# A nanobody against a bacterial beta-hydroxyacyl-ACP dehydratase

The starting design was a 116-residue nanobody, modelled against a bacterial beta-hydroxyacyl-ACP dehydratase. Structures and binding changes alike were computational predictions, not experimental observations.

Target: MGFTTKRTMWYELGDLERTGDSGLRAVAFVPADSPWFDGHFPGRPVLPGIAQLGMVLALISKATGTALFIRQVGRVRFKRVIPPGSHLTLYAEAKPGKAGQYLFRIEKGSDLVCSGNMTVAGKN

Starting nanobody: EVQLQASGGGLVQAGGSLRLSCAASRSLFDFIIGGWYRQAPGKQRELVASILNNGITNYPDSVKGRFAISRDNAENTVYLQMNSLKPEDTAVYYCNTVDADGNAFWGQGTQVTVSS

Here is the predicted structure of the unmutated complex.
């Protein structure tokens, strides 16, 4: 009996690349059957803001090869809802001379859907 | 492989409280998001609470103000404090975690039954 874990895909990141000296970009897909939409919200499924922040952290973590956590977020703006099945582009730009600090944004097509600042740190 | 063990369910009267625990088999720092979901018979599974690895939380309106999610990194455990329970909160509750690749890992359910 005991407990079990099952792998499901809540989002996919692909096409990770560097842009310029300090920029990061990736594409993301949020499957229509992602559990993030379960009960969020009945009749109007919307990707939670916490999931959007998580995807940005994932971009930075994968690009740096380091397990990271969020120390701080600031000036976060959620400008458009992200529905199920969305294809997104994630951007993160490292702030010069400020270790672990990034400006980020998420776009759907040419539309800005989320932006803000994120400070990240490694486990040690 | 990640193993999650949910516990703390039971029978409680309306207006009562329960605290659920979700113990992980490895460091919670490996996961970006932790969460609790619930599913009543014949209903779709629904999100109840989620928490980022820095403590930022999210709740649907149906439980906001009554439920609180937290994490204890030293014990590798995510908790759900449920207060002011109502019969409509009756469900099997499942915890989960999500890693940087977007993979979700689920615990076994724990039954919560709220009587009138």
């Amino acid at each position: 009996m005991g407990f079990t874990t099952k792998r499901t895909m809540w989002y996919e990141l692909g096409d990770l690349e560097r842009t310029g000296d300090s920029g990061l970009r990736a594409v993301a897909f949020v499957p229509a059957d992602s559990p993030w939409f379960d009960g969020h919200f009945p009749g109007r499924p919307v990707l939670p803001g916490i999931a959007q922040l998580g995807m940005v952290l994932a971009l930075i973590s994968k690009a740096t090869g380091t397990a990271l956590f969020i120390r701080q977020v600031g000036r976060v703006r959620f400008k458009r809802v992200i529905p199920p099945g969305s294809h997104l582009t994630l951007y993160a730009e490292a702030k010069p001379g400020k270790a672990g600090q990034y400006l980020f944004r998420i776009e759907k097509g040419s539309d800005l859907v989320c932006s803000g600042n994120m400070t990240v740190a490694g486990k040690n | 492989e990640v193993q999650l063990q949910a516990s703390g369910g039971g029978l409680v009267q309306a207006g009562g409280s329960l605290r659920l625990s979700c113990a992980a088999s490895r460091s919670l720092f490996d996961f970006i998001i932790g969460g609790w979901y619930r599913q009543a018979p014949g209903k779709q599974r629904e999100l109840v609470a989620s928490i980022l690895n820095n403590g930022i939380t999210n709740y649907p309106d149906s439980v906001k103000g009554r439920f609180a999610i937290s994490r204890d990194n030293a014990e590798n455990t995510v908790y759900l404090q449920m207060n002011s329970l109502k019969p409509e909160d009756t469900a099997v509750y499942y915890c989960n975690t999500v890693d940087a690749d977007g993979n979700a890992f689920w615990g076994q359910g724990t039954q919560v039954t709220v009587s009138s």

Residues are numbered sequentially along each chain, not by an antibody scheme. The binder's CDR3 ran alongside target T8 to Y11, held by backbone hydrogen bonds. CDR1 and CDR2 covered a hydrophobic patch including target I50, L53, L57 and I70, while the framework met target W10, P35 and D38. Each variant was made from the best design so far, called the reference, and compared with it.

## The CDR3 backbone and neighbouring loops

The first change was N103D, in CDR3, where the asparagine lay against target R7 and hydrogen-bonded to it. It was predicted to be harmless but no real gain, and was not kept. The aspartate formed a salt bridge with R7, probably just trading one polar contact for another of similar worth.

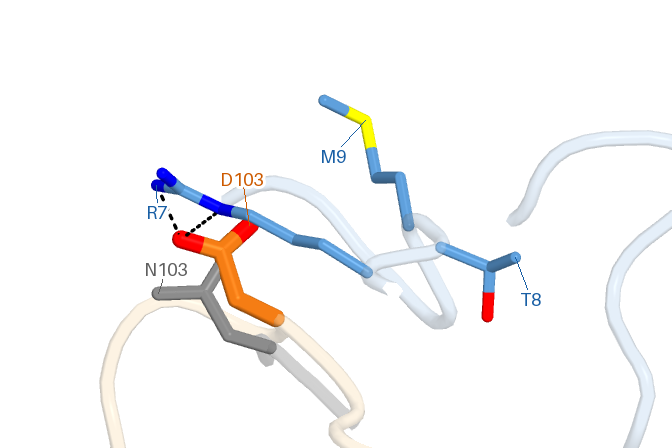
N103D near target R7, T8 and M9, with the old side chain gray, the new one orange and target residues blue. These views use one predicted model apiece and draw its polar contacts as dashes; the text follows the consensus of the predictions, so the two can differ.

In I32T+L52I+N53E+F105L, the old I32 had touched target G54, L57 and A58, and L52 target I50 and L53. Binder N53 had bonded to the backbone of target L68 and I70, and F105 had rested on target T5. The set was predicted to impair binding. No reliable pose emerged, and no single change could be blamed.

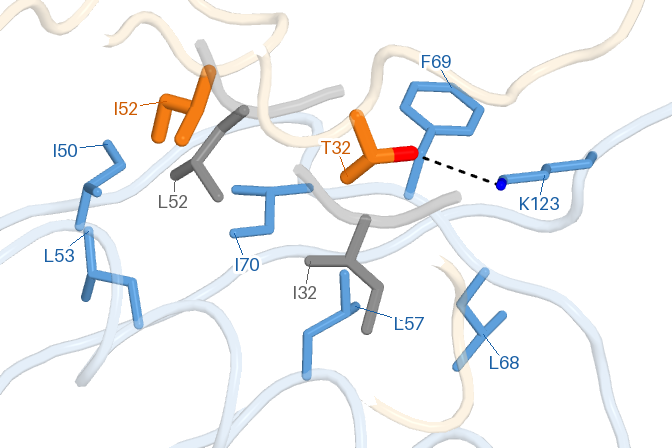
L52I and I32T near target I50, L53, L57 and I70.

F29P+A100G+G102V+N103D altered CDR1 and CDR3. Binder F29 had contacted target F69 and K123, A100 and G102 had made backbone bonds to target Y11 and W10, and N103 had met target R7. The result was a predicted loss, with the binder's placement uncertain. Disturbed backbone pairing was one possible cause.

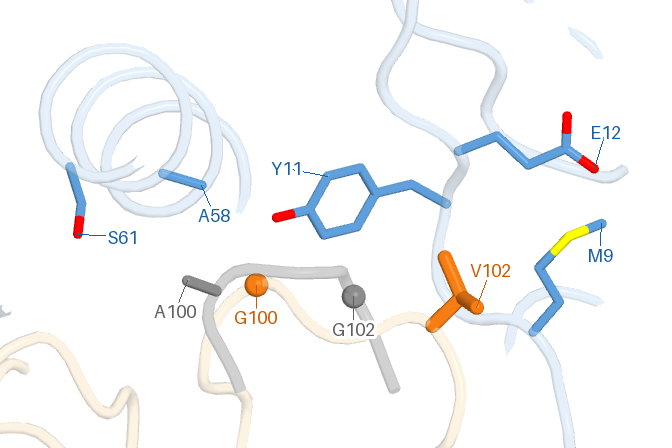
G102V and A100G near target M9, Y11 and A58.

G102K alone replaced the glycine paired with the backbone of target W10. It was predicted to be harmful, and the complex could not be modelled with confidence. Glycine fits tight spaces and adopts unusual backbone angles, and either property may have been needed here.

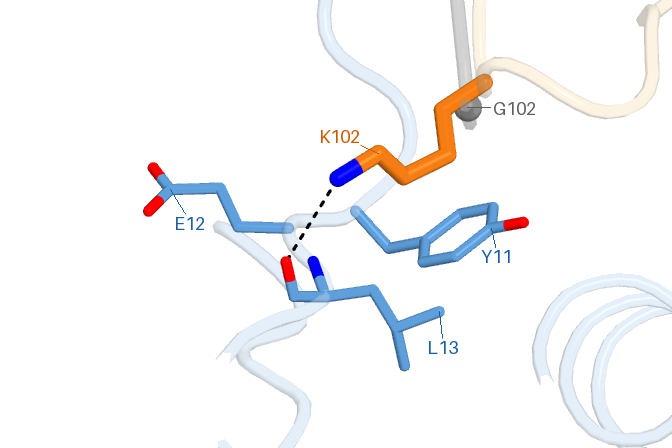
G102K near target Y11, E12 and L13.

N53R+I56V+G102D+A104G changed two residues each in CDR2 and CDR3. Binder N53 had engaged target L68 to I70, I56 had grazed target I50 and V73, and G102 and A104 had paired with the backbone of target W10 and T8. Binding was predicted to be impaired, with no dependable pose. This fitted a need for glycine at 102, though the other changes could have contributed.

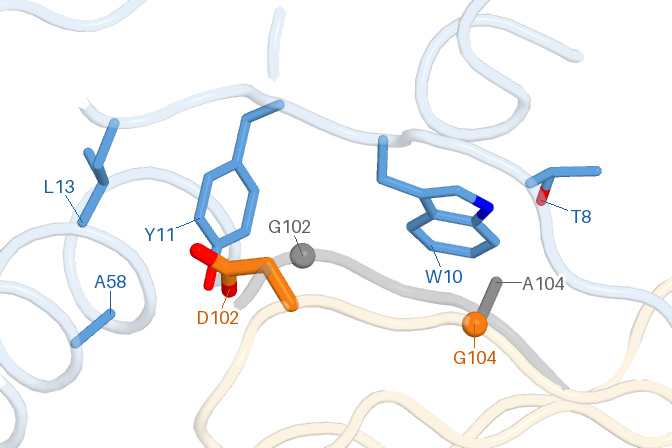
G102D and A104G, overlaid on the reference pose, near target T8, W10 and Y11.

## CDR2 and the surface around target I50

L52Y put an aromatic ring in place of the leucine nestled against target I50 and L53. A loss was predicted, and the binder found no well-defined position. Tyrosine was plausibly too bulky for the site.

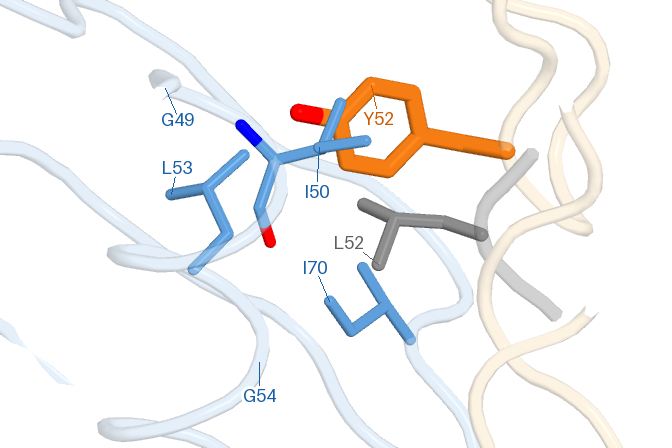
L52Y near target I50, L53, G54 and I70.

F29H+I33E+L52P+I56V replaced the binder's contacts with target F69 and K123 (F29), W36 (I33), and I50 and L53 (L52), along with the marginal I56. The combination was predicted to be harmful and gave no trustworthy arrangement. A charge beside a tryptophan or a proline in CDR2 could have been costly, but neither was tried alone.

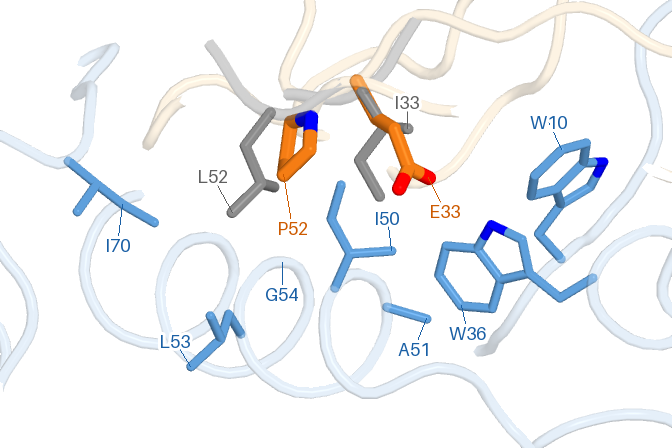
I33E and L52P, overlaid on the reference pose, near target W36, I50 and L53.

N54I changed a CDR2 asparagine that leaned on target I70. It was predicted to impair binding, leaving the pose unresolved. Asparagine suits tight turns and beta-branched isoleucine often does not, so loop shape may have mattered more than hydrophobicity.

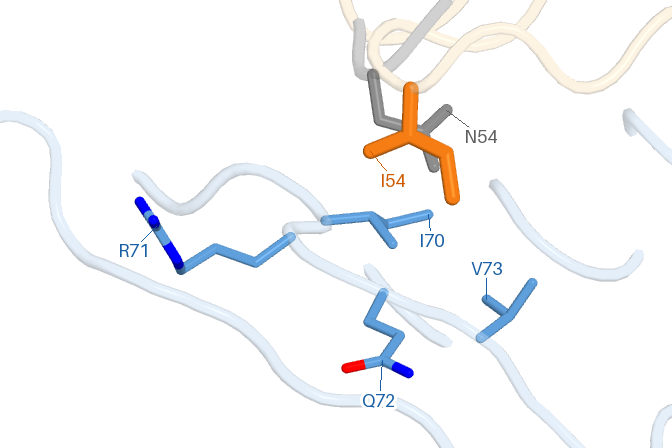
N54I near target I70, R71, Q72 and V73.

L52S shortened the side chain that met target I50 and L53. This was a predicted loss, again without a convincing pose. Small, polar serine probably left the patch unfilled. Together with L52Y, it suggested that both size and nonpolar character counted.

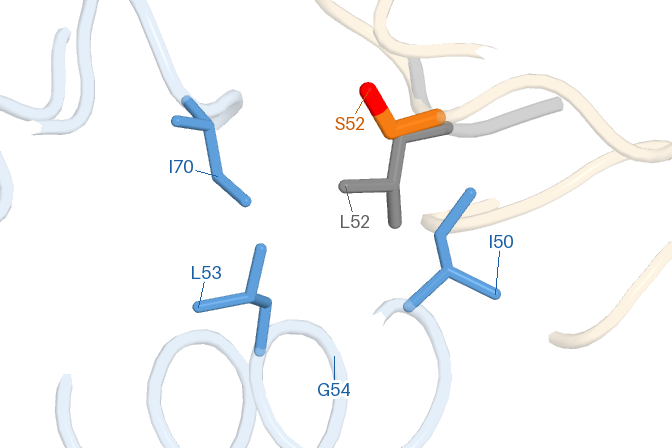
L52S near target I50, L53, G54 and I70.

N58Y enlarged a CDR2 residue that touched only target I50. It was predicted to improve binding and became the reference. The tyrosine lay against target H40, P48 and I50 and hydrogen-bonded to H40, apparently serving both nonpolar and polar neighbours. Binder S50 also reached target I50 and binder N54 bonded to the backbone of target I70, while binder F29 left target F69.

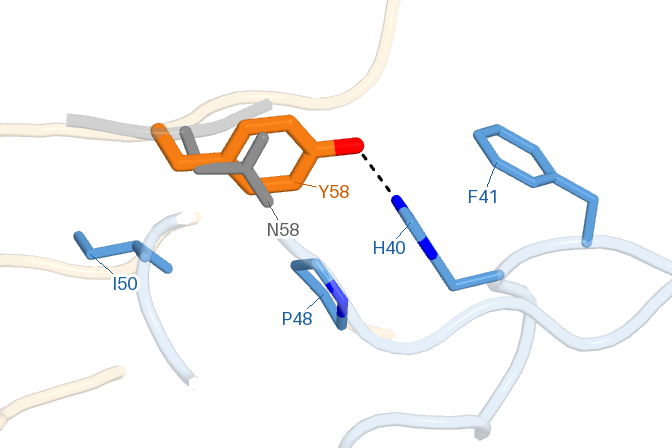
N58Y near target H40, F41, P48 and I50.

N53E, now on its own, replaced the amide that bonded to the backbone of target L68 and lay against F69. The predicted loss was large, and no credible pose remained. Asparagine can donate a hydrogen bond to a backbone carbonyl, whereas charged glutamate cannot and would probably be repelled.

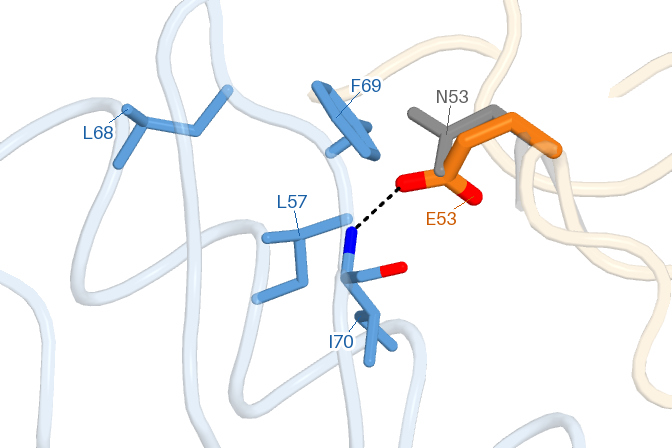
N53E near target L57, L68, F69 and I70.

## The target's aromatic residues and N-terminal segment

V98H changed a CDR3 valine in contact with target W10. It brought a large predicted gain and was carried forward. The histidine touched both target W10 and W36, suggesting that its flat ring filled space the valine could not reach. Binder D99 added a backbone bond to W10, and A100 met target A58.

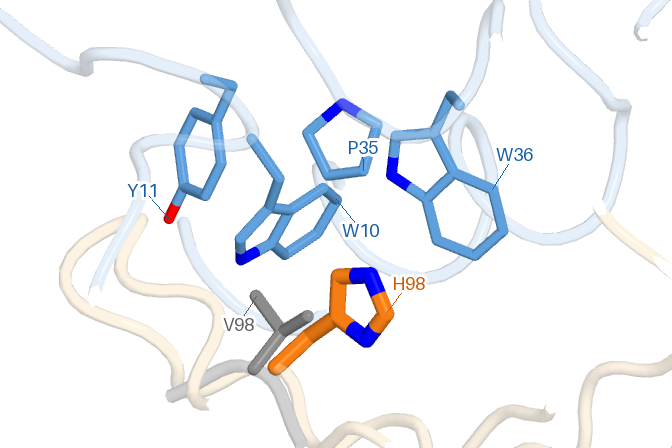
V98H near target W10, Y11, P35 and W36.

Y58I replaced the tyrosine that bonded to target H40 and covered H40, P48 and I50. It was predicted to be very harmful. Isoleucine kept P48 and I50 but lost H40 entirely, and binder F105 slipped off target T5. Hydrophobicity alone seemed insufficient, with the tyrosine's reach to H40 the likely difference.

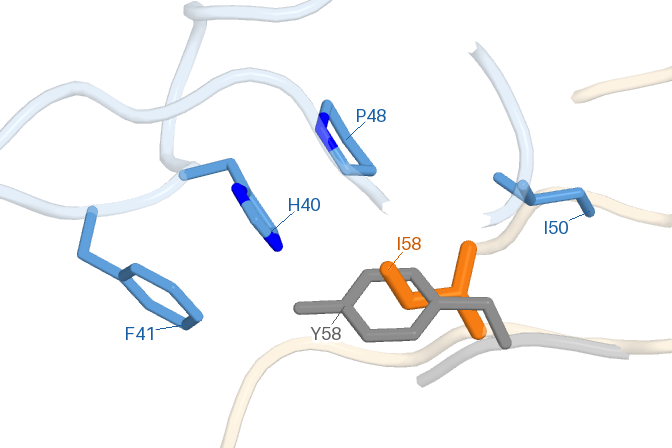
Y58I near target H40, F41, P48 and I50.

F105W enlarged the CDR3 ring lying over target T5 and R7. The change was predicted to be harmless, without a clear gain, so the reference stood. Tryptophan held the same contacts, and binder Q108 gained a bond to the backbone of target T4. Either ring seemed adequate.

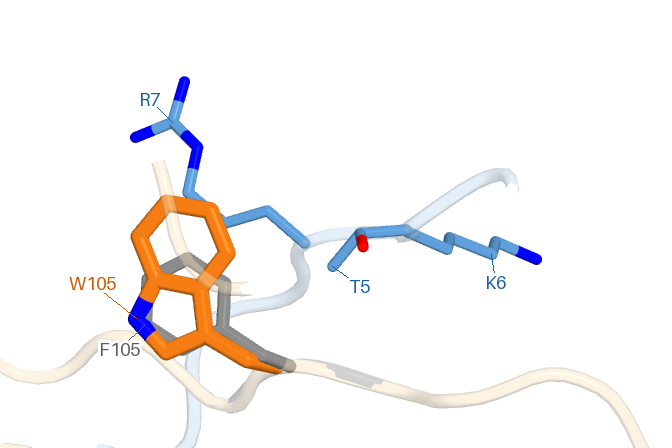
F105W near target T5, K6 and R7.

F105T exchanged that same phenylalanine, over target T5 and R7, for a small polar residue. It was predicted to impair binding severely. Threonine made no lasting contact, and backbone bonds from binder V2, D99 and W106 to target T5, W10 and K6 disappeared, despite added packing around target W10 and Y11. A large ring probably helped hold the target's N-terminal segment against the binder.

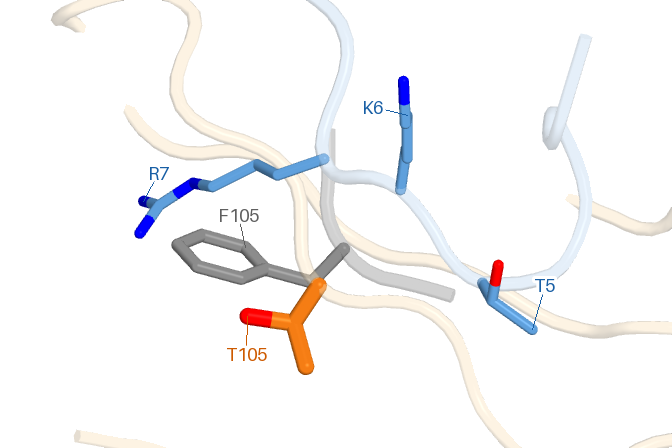
F105T near target T5, K6 and R7.

## Contacts across the CDR loops

F29D+I33T+N54G+N103D touched every CDR. Binder F29 had rested on target K123, I33 on target W36 and N103 on target R7, while N54 had contacted target I70 and bonded to its backbone. The set was predicted to be helpful and became the reference.

Binder D29 formed a salt bridge with target K123, and T33 stayed on target W36. Binder G54 and D103 only brushed the target. Elsewhere, binder H98 hydrogen-bonded to target W36, I56 met target V73, and N53 switched from a side-chain to a backbone bond with target I70. Binder A104 and F105 lost their packing against target W10 and T5. The salt bridge and a turn-friendly glycine were plausible contributors, but no change could be credited separately, and N103D alone had been neutral earlier.

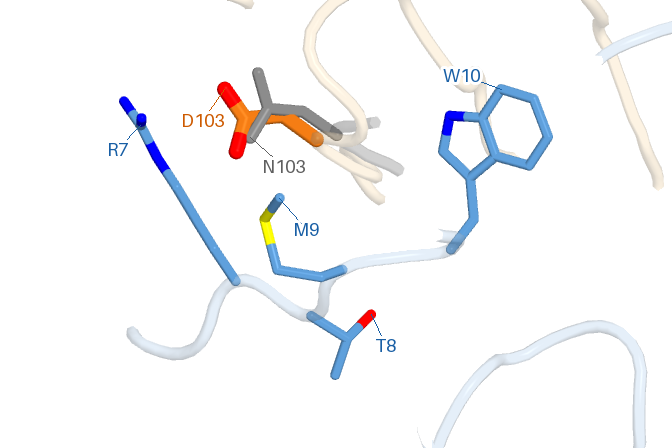
N103D near target R7, T8, M9 and W10.

## The whole interface

The best design overall carried F29D+I33T+N54G+N58Y+V98H+N103D. Its interface was modelled with confidence, and it was predicted to bind far better than the start.

Final nanobody: EVQLQASGGGLVQAGGSLRLSCAASRSLDDFITGGWYRQAPGKQRELVASILNGGITYYPDSVKGRFAISRDNAENTVYLQMNSLKPEDTAVYYCNTHDADGDAFWGQGTQVTVSS

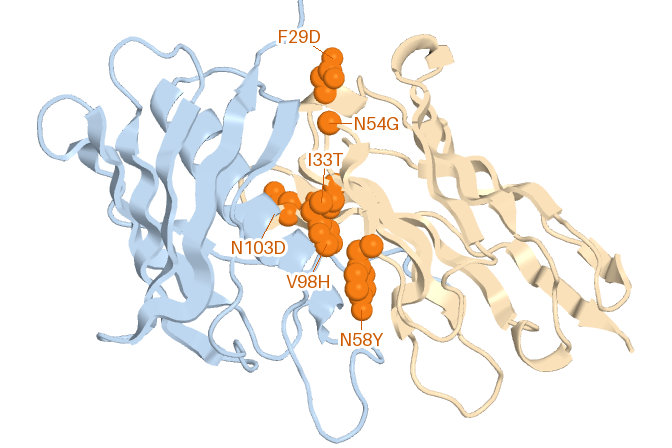
The final complex, with the target pale blue, the binder pale orange and side chains that differ from the start as orange spheres.

For this target, the predictions favored a tyrosine at binder position 58, reaching target H40, and a histidine at 98, against target W10 and W36. They favored leucine at 52 for the hydrophobic patch, asparagine at 53 for the target backbone near L68, glycine at 102 within the CDR3 backbone pairing, and a large aromatic residue at 105 near target R7. Aspartate at 29, threonine at 33 and glycine at 54 were supported only as part of a group, while 103 accepted asparagine or aspartate. The framework contacts with target P35 and D38 persisted but were never varied.

The predictions argued against tyrosine or serine at binder position 52, glutamate at 53, isoleucine at 54 or 58, lysine and probably other side chains at 102, and a small polar residue at 105.